The inhibitor of vertebrate lysozyme family protein from an unclassified Roseateles posed a problem of mixed chemistry. Its site lay along a helix and the neighbouring strands and loops, where nonpolar side chains sat among glutamates and lysines. A nanobody had to cover the greasy patches without stranding the charges away from water.

Target sequence: MNLKNCLLRALFVLACSTSLSAHADYAWDLLKRPEFKSAYLKVLGPKASQSWIAKLLGPSEQATRTTIGGEEYIFANSCKPHACDTDNLAIAFGLVSKQVFVLLHEDSGTNVLFGAPPVAVKAEIEAYYLKSFVAR

Starting nanobody: QVQLQESGGGLVQAGGSLRLSCAGSGRTFRRMSMAWFRQAPGKEREFVSSIDPEENGAVYRDSVKGRFTIARDNAANAVYLQMNSLKPEDTAVYYCAAYNLIRLLIYWGQGTQVTVSS

Predicted complex (target, then binder):
């Protein structure tokens, strides 16, 4: 059923609401959005040659949504299978701007912040990273 | 090594003000970003405000912008959160954090309770 038909049925509206939350719930689900996939691979450049970064199929917690400056963002995390403590990343995706920002940590290097986020978005992705991989 | 100790929490009426303080120790305090987080009962810890080491990048969550002000005093090894126009929804345990994500360092304080009565 498309979104238009969901508005005609109460049960389908509830299912569409819950399905939208569930479908956007993990890092790999973001790659199903063409606008995200294109921006993501572009901002990562050469880092996208690594499969765990490009495909986002490693471990991922349920994504969250945060409003920043009036725009809704999806925050998601992922890590390298069997190396989540040393090779991991956090993603911010703006649902209006279609911009992607990534905070990437690799064991062989320091954290790198991709996409040149505005100060407010930078603070939120850092907070999200801390909760995901450093703070409990 | 950085150790953090919050103070200034308490009970206040809606519309009132509180000033939270976070006393830091250690030589690297002035090189770290500082943040306040809060956790209401039954909710996840959420970002409130942050300030970079050079005081140029103060950031606030939308719901506190214009009411809360973060400041730091590197000579005193301290960070502050001035909370004005307090609302019952601001009730939470407030945590100070110091971090350097390039070095994967984070330190948390123990938290201070803020309770806003209607």
């Amino acid at each position: 059923m498309n979104l238009k038909n969901c508005l005609l049925r109460a049960l389908f509206v509830l299912a569409c609401s819950t399905s939208l939350s569930a479908h956007a719930d993990y890092a790999w689900d973001l790659l199903k959005r063409p606008e995200f996939k294109s921006a993501y691979l572009k901002v990562l450049g050469p880092k996208a040659s690594q499969s765990w970064i490009a495909k986002l199929l490693g471990p991922s917690e349920q994504a969250t949504r945060t409003t920043i400056g009036g725009e809704e963002y999806i925050f998601a995390n992922s890590c390298k299978p069997h190396a989540c403590d040393t090779d991991n990343l956090a993603i911010a995706f703006g649902l209006v701007s279609k911009q992607v920002f990534v905070l990437l940590h690799e064991d062989s290097g320091t954290n790198v912040l991709f996409g040149a986020p505005p100060v407010a978005v930078k603070a939120e992705i850092e907070a999200y990273y801390l909760k995901s991989f450093v703070a409990r | 090594q950085v150790q953090l100790q919050e103070s200034g929490g308490g009970l206040v009426q809606a519309g009132g003000s509180l000033r939270l303080s976070c006393a830091g120790s250690g030589r690297t305090f002035r090189r770290m970003s500082m943040a306040w987080f809060r956790q209401a009962p039954g909710k996840e810890r959420e970002f409130v405000s942050s300030i970079d080491p050079e005081e140029n990048g103060a950031v606030y969550r939308d719901s506190v912008k214009g009411r809360f002000t973060i400041a730091r005093d590197n000579a005193a090894n301290a960070v502050y959160l001035q909370m004005n126009s307090l609302k019952p929804e601001d009730t939470a345990v407030y945590y100070c954090a110091a971090y350097n994500l390039i070095r994967l360092l984070i330190y948390w304080g123990q938290g201070t309770q803020v309770t806003v009565s209607s």

Residues are numbered sequentially along each chain, without an antibody scheme. All structures and binding outcomes here were predicted, with no affinity measurements behind them.

In the starting model, the binder's framework residues Phe37 and Phe47 rested on the target's Ala127, while its CDR2 and CDR3 loops reached other parts of the helix. Each mutant was built from the best design so far, the incumbent, and every mutation was in the binder.

## Mutant 1: positions 59, 101 and 106

Changing valine 59 to alanine, leucine 101 to phenylalanine and isoleucine 106 to arginine made a far poorer predicted binder than the starting design. Val59 in CDR2 had covered the target's Val119, Ala120 and Ala123, while Leu101 and Ile106 in CDR3 had shared its Leu130. Three nonpolar contacts were disturbed together, and no reliable pose emerged to apportion blame.

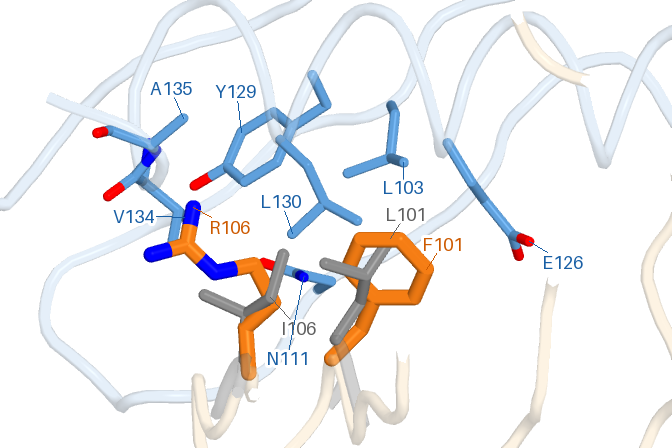
Leucine 101 to phenylalanine and isoleucine 106 to arginine, with old side chains gray, new ones orange and target residues, including Leu130 and Val134, blue. Throughout, dashed lines are the polar contacts of just the one model drawn; the description keeps to bonds found in a majority of the models.

## Mutant 2: positions 57, 99 and 102

The mutant with glycine 57 to methionine, tyrosine 99 to methionine and isoleucine 102 to arginine was predicted to be much the weaker binder. Gly57 had grazed the target's Val119, Tyr99 had leaned on its Leu130, and Ile102 on its Thr110. The new complex was too uncertain to explain the loss.

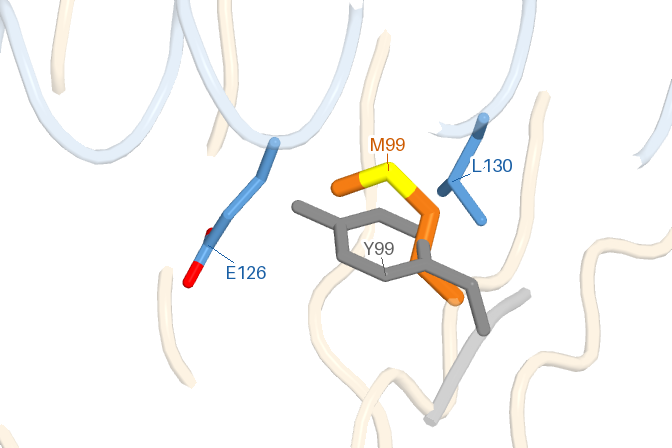
Tyrosine 99 to methionine beside the target's Glu126 and Leu130.

## Mutant 3: positions 99 and 102

Together, tyrosine 99 to tryptophan and isoleucine 102 to valine reduced predicted binding. One mutation enlarged the ring beside the target's Leu130, and the other shortened the side chain at its Thr110. Without a dependable pose, neither could be singled out.

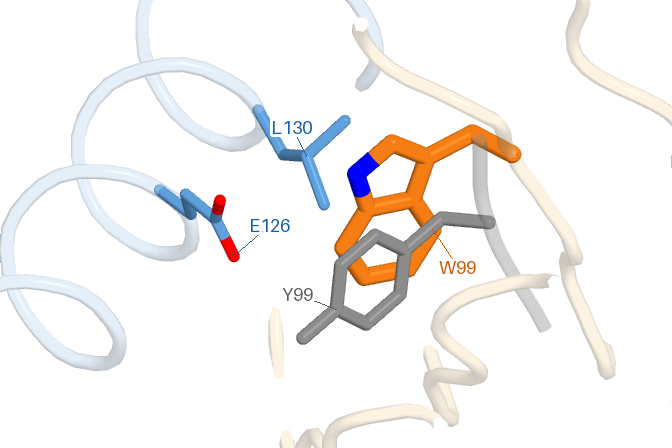
Tyrosine 99 to tryptophan near the target's Glu126 and Leu130.

## Mutant 4: position 99

Relative to the incumbent, tyrosine 99 to valine gave a roughly equivalent predicted binder. Valine still reached the target's Leu130, and the pose shifted, bringing the binder's Phe47 onto Leu130 and Lys131 and its Val59 onto Ala127. The tyrosine ring thus seemed dispensable, perhaps because other contacts compensated. The starting design stayed in place.

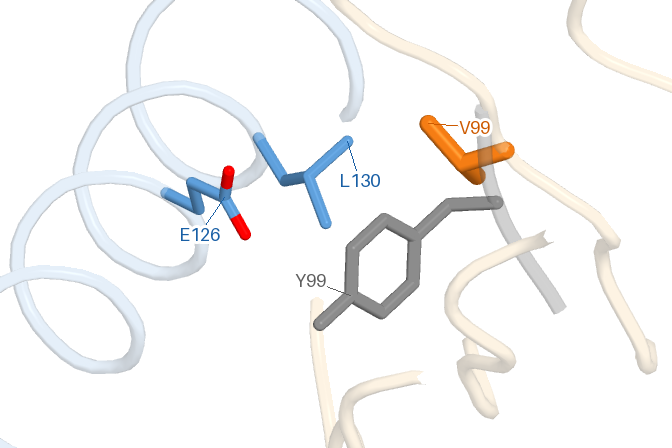
Tyrosine 99 to valine alongside the target's Glu126 and Leu130.

## Mutant 5: positions 59 and 99

With valine 59 to isoleucine and tyrosine 99 to arginine, the nanobody was computed to be far weaker. Isoleucine added bulk where valine had met the target's Val119, Ala120 and Ala123, and arginine brought a charge to a position facing its Leu130. Either might have been costly, but no trustworthy pose was found.

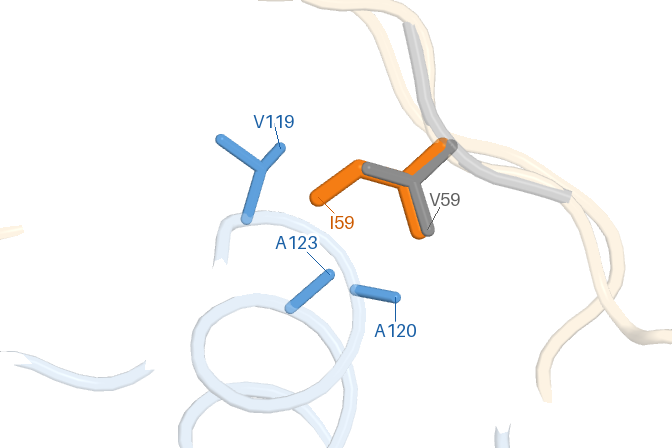
Valine 59 to isoleucine, laid onto the earlier design's pose, by the target's Val119, Ala120 and Ala123.

## Mutant 6: positions 101 and 106

Leucine 101 to aspartate with isoleucine 106 to valine sharply reduced predicted binding. Leu101 had nestled against the target's Glu126, Tyr129 and Leu130, and Ile106 against its Leu130 and Val134. A carboxylate would plausibly have been repelled by Glu126 and expensive to bury, although the uncertain model could not confirm this.

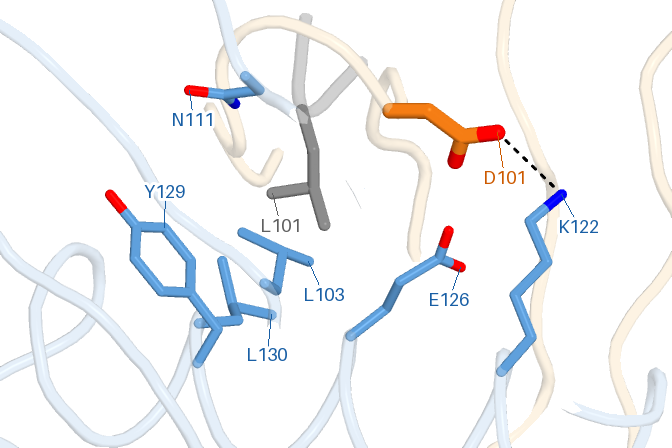
Leucine 101 to aspartate among the target's Glu126, Tyr129 and Leu130.

## Mutant 7: positions 50, 101 and 102

Serine 50 to threonine, leucine 101 to arginine and isoleucine 102 to threonine made a much poorer binder in the prediction, with no credible pose. Ser50 in CDR2 had only brushed the target's Ala123, whereas both CDR3 mutations replaced packed hydrocarbon with polar groups. Any attraction between arginine and the target's Glu126 was apparently not enough.

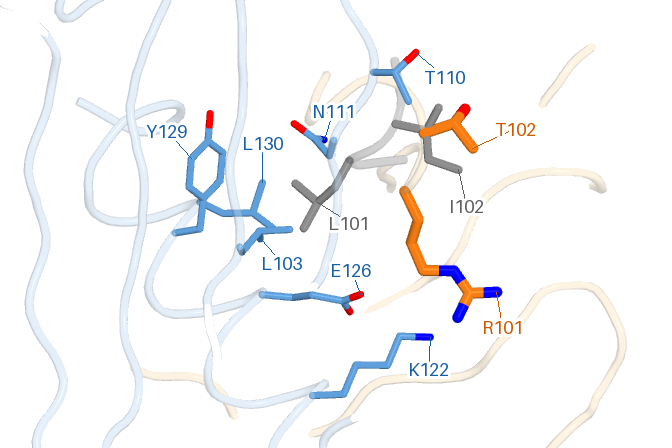
Leucine 101 to arginine and isoleucine 102 to threonine near the target's Thr110, Glu126 and Tyr129.

## Mutant 8: positions 101 and 104

The mutant carrying leucine 101 to histidine and leucine 104 to isoleucine was expected to be by far the weaker binder. Both leucines had touched the target's Tyr129, and Leu104 also its His105. A polar ring or altered branching could have spoiled that fit, but the binder could not be placed with confidence.

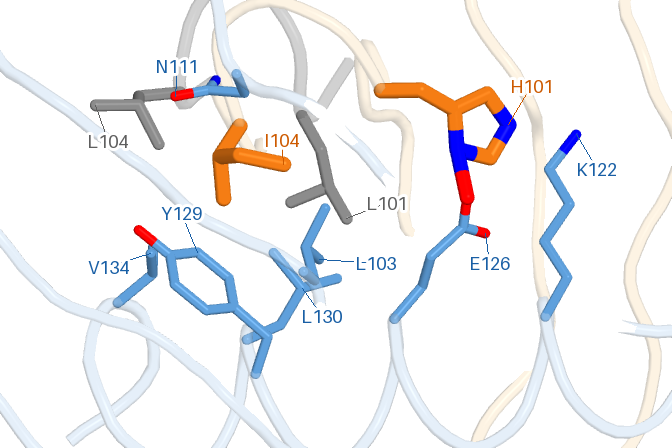
Leucine 101 to histidine and leucine 104 to isoleucine around the target's Asn111, Tyr129 and Leu130.

## Mutant 9: positions 52 and 102

Aspartate 52 to serine with isoleucine 102 to leucine greatly boosted predicted binding. Asp52 in CDR2 had lacked a steady partner, and serine just grazed the target's Val119. Leu102 lay on the target's Asn111 and Val112, where isoleucine had met Thr110. As the pose shifted, the binder's Phe47, Glu54 and Val59 gained the target's Lys131, Val119 and Ala127, respectively, while its Leu104 left Tyr129.

Moving the side-chain branch outward may have suited the strand, and removing a charge may have eased the approach to the helix. Neither mutation was tested alone, and both passed into the new incumbent.

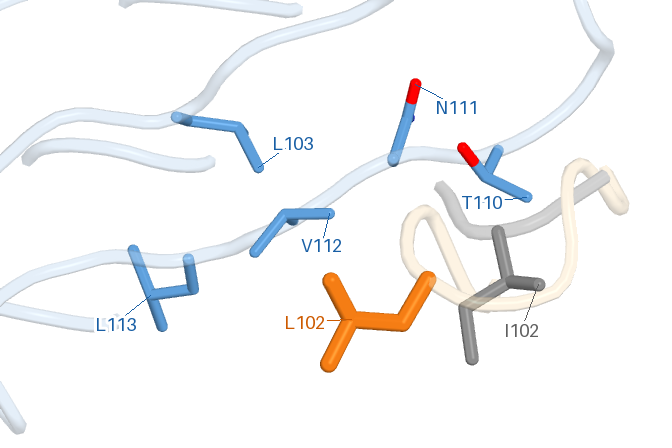
Isoleucine 102 to leucine beside the target's Thr110, Asn111 and Val112.

## Mutant 10: positions 57 and 101

Against this incumbent, glycine 57 to phenylalanine and leucine 101 to tyrosine made a poorer predicted binder. Phe57 reached the target's Val119 and Ala120. Tyr101 kept the backbone hydrogen bond to the target's Asn111 and the contact with Glu126, but traded Tyr129 and Leu130 for Leu113 and Lys122. The binder's Phe37 and Leu102 also lost packing, which may have outweighed the gains.

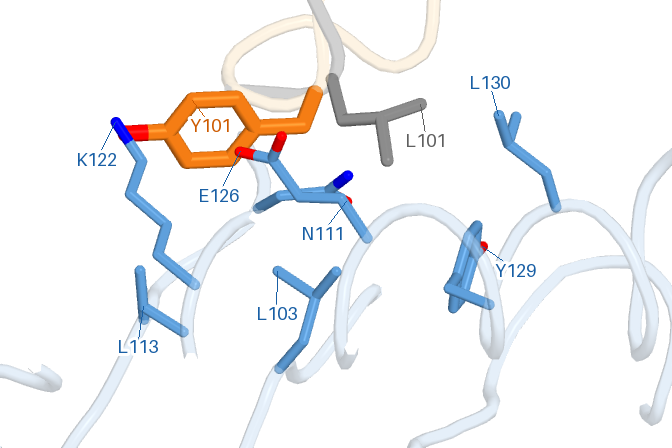
Leucine 101 to tyrosine amid the target's Leu113, Lys122, Glu126 and Leu130.

## Mutant 11: position 57

The glycine 57 to valine mutant was the stronger binder in the model. Glycine had scarcely reached the target's Val119 and Ala123, whereas valine sat against Ala123, probably filling space above that small residue. The binder's Phe47 also gained the target's Leu130, and its Glu55 gained Val119. Val57 was carried forward.

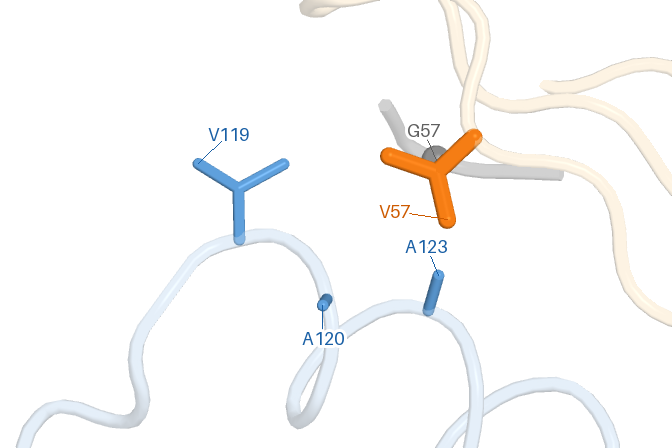
Glycine 57 to valine facing the target's Val119, Ala120 and Ala123.

## Mutant 12: position 101

Leucine 101 to threonine reduced predicted binding. Threonine preserved the backbone bond to the target's Asn111, still touched Tyr129 and formed a hydrogen bond to Glu126. However, both it and the binder's Phe47 lost the target's Leu130. A hydrogen bond that water could also supply seemed poor payment for nonpolar burial.

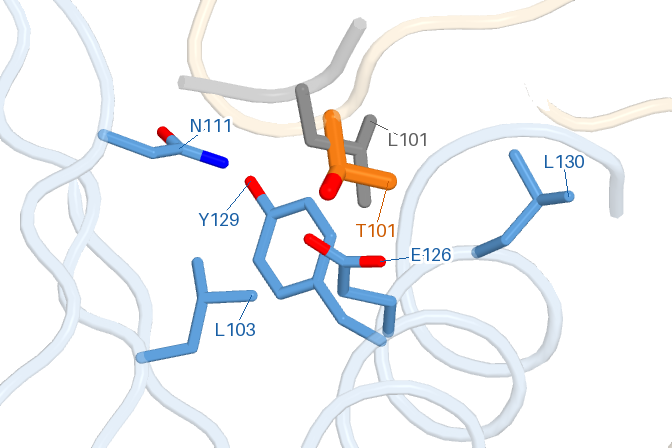
Leucine 101 to threonine near the target's Asn111, Glu126 and Leu130.

## Mutant 13: positions 50, 59 and 102

Serine 50 to alanine, valine 59 to leucine and leucine 102 to arginine yielded a far poorer predicted binder. Ala50 lost a faint contact with the target's Ala127, and Leu59 kept Ala123 and Glu124 but also lost Ala127. Arg102 merely skimmed the region where leucine had packed on the target's Asn111 and Val112. Despite small gains elsewhere, the binder's Phe47 and Val57 lost helix contacts, suggesting a generally looser fit.

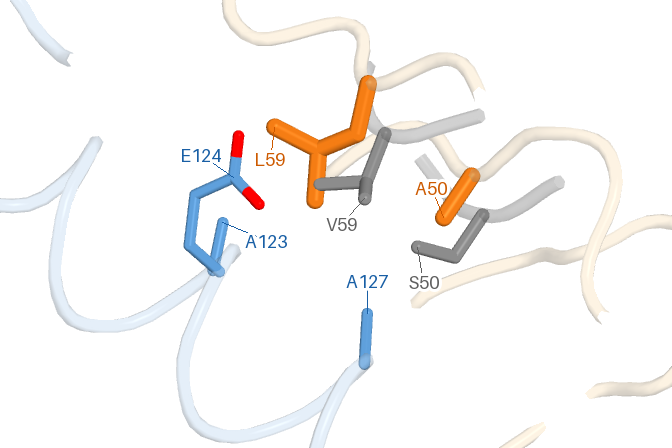
Valine 59 to leucine and serine 50 to alanine opposite the target's Ala123, Glu124 and Ala127.

## Mutant 14: positions 54, 55 and 101

The mutant combining glutamate 54 to valine, glutamate 55 to tyrosine and leucine 101 to asparagine was modelled as much weaker. In CDR2, Val54 lost the target's Val119, while Tyr55 retained it. Asn101 hydrogen-bonded to the target's Glu126 but gave up Tyr129 and Leu130, and the binder's Phe37 and Phe47 also left Leu130. As with threonine, new hydrogen bonding apparently failed to offset lost packing.

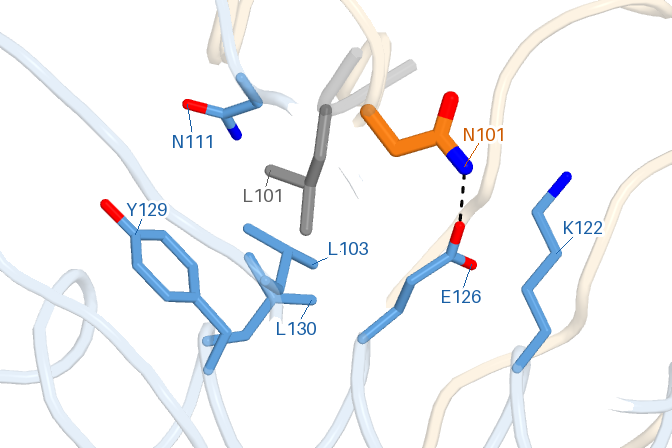
Leucine 101 to asparagine by the target's Glu126, Tyr129 and Leu130.

## Mutant 15: position 101

On its own, leucine 101 to tyrosine lowered predicted binding. The backbone bond to the target's Asn111 survived, and the ring met its Leu103 and Glu126 but not Tyr129 or Leu130. The binder's Leu104 gained the target's His105 and Tyr129, yet Phe37 lost Leu130 and Leu102 lost Asn111. Extra bulk seemed no substitute for leucine's shape.

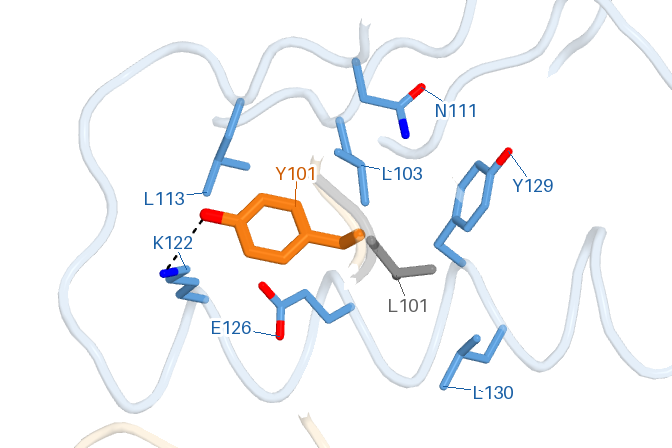
Leucine 101 to tyrosine among the target's Leu103, Glu126, Tyr129 and Leu130.

## Mutant 16: positions 59 and 101

Valine 59 to alanine with leucine 101 to tyrosine made a far poorer predicted binder than the incumbent. Tyr101 behaved as before, while Ala59 hardly reached the target's Ala123, Glu124 and Ala127, which valine had covered. The drop exceeded that for tyrosine alone, implying that valine's two methyl groups mattered.

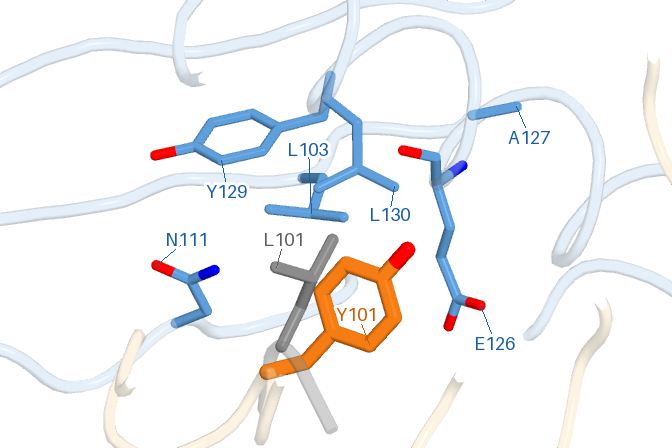
Leucine 101 to tyrosine near the target's Leu103, Glu126 and Ala127.

## Mutant 17: positions 99, 103 and 104

The mutant with tyrosine 99 to phenylalanine, arginine 103 to leucine and leucine 104 to glycine was predicted to be the stronger binder. Phe99 kept the target's Leu130 and added Glu126. The binder's position 103 had no steady partner before or after, and Gly104 only brushed the target's Asn111, where leucine had rested on Thr110 and Asn111. The binder's Leu101 gained the target's Leu103, and its Trp108 gained Val134. Glycine may have let CDR3 settle, but no mutation was isolated, and all three were kept.

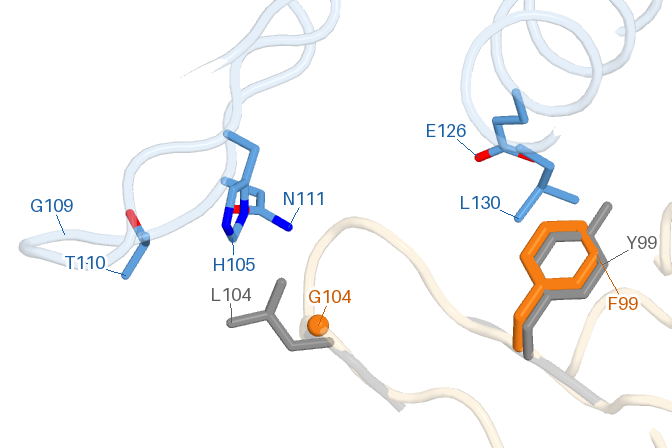
Tyrosine 99 to phenylalanine and leucine 104 to glycine with the target's Thr110, Asn111, Glu126 and Leu130.

## What the site asked of a binder

Mutant 17 was the best design overall, with a confidently modelled interface and far better predicted binding than the start. It carried Ser52, Val57, Phe99, Leu102, Leu103 and Gly104.

Final nanobody: QVQLQESGGGLVQAGGSLRLSCAGSGRTFRRMSMAWFRQAPGKEREFVSSISPEENVAVYRDSVKGRFTIARDNAANAVYLQMNSLKPEDTAVYYCAAFNLLLGLIYWGQGTQVTVSS

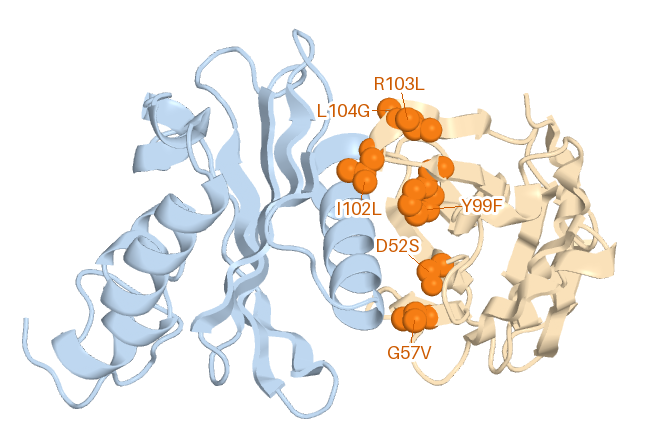
The final complex, with the target pale blue, the binder pale orange and side chains differing from the start as orange spheres.

The predictions favored nonpolar cover for the target's Leu130, supplied by the binder's Phe37, Phe47, Phe99 and Leu101. Position 101 preferred leucine, with its backbone bonded to the target's Asn111. Position 99 was more tolerant, accepting tyrosine, valine or phenylalanine. Valines at 57 and 59 suited the alanine-rich stretch of helix, Leu102 suited the strand at the target's Val112 and Leu113, and the binder's Ile106 and Trp108 covered Val134. Charge found a place at the rim, where the binder's Glu54 paired with the target's Lys122.

The models argued against polar or aromatic replacements at 101 and against shrinking Val59. Arginine at 99, 101, 102 or 106 always accompanied large predicted losses, though only in combined mutants. Above all, they disfavored trading close packing around the target's Leu130 for a hydrogen bond.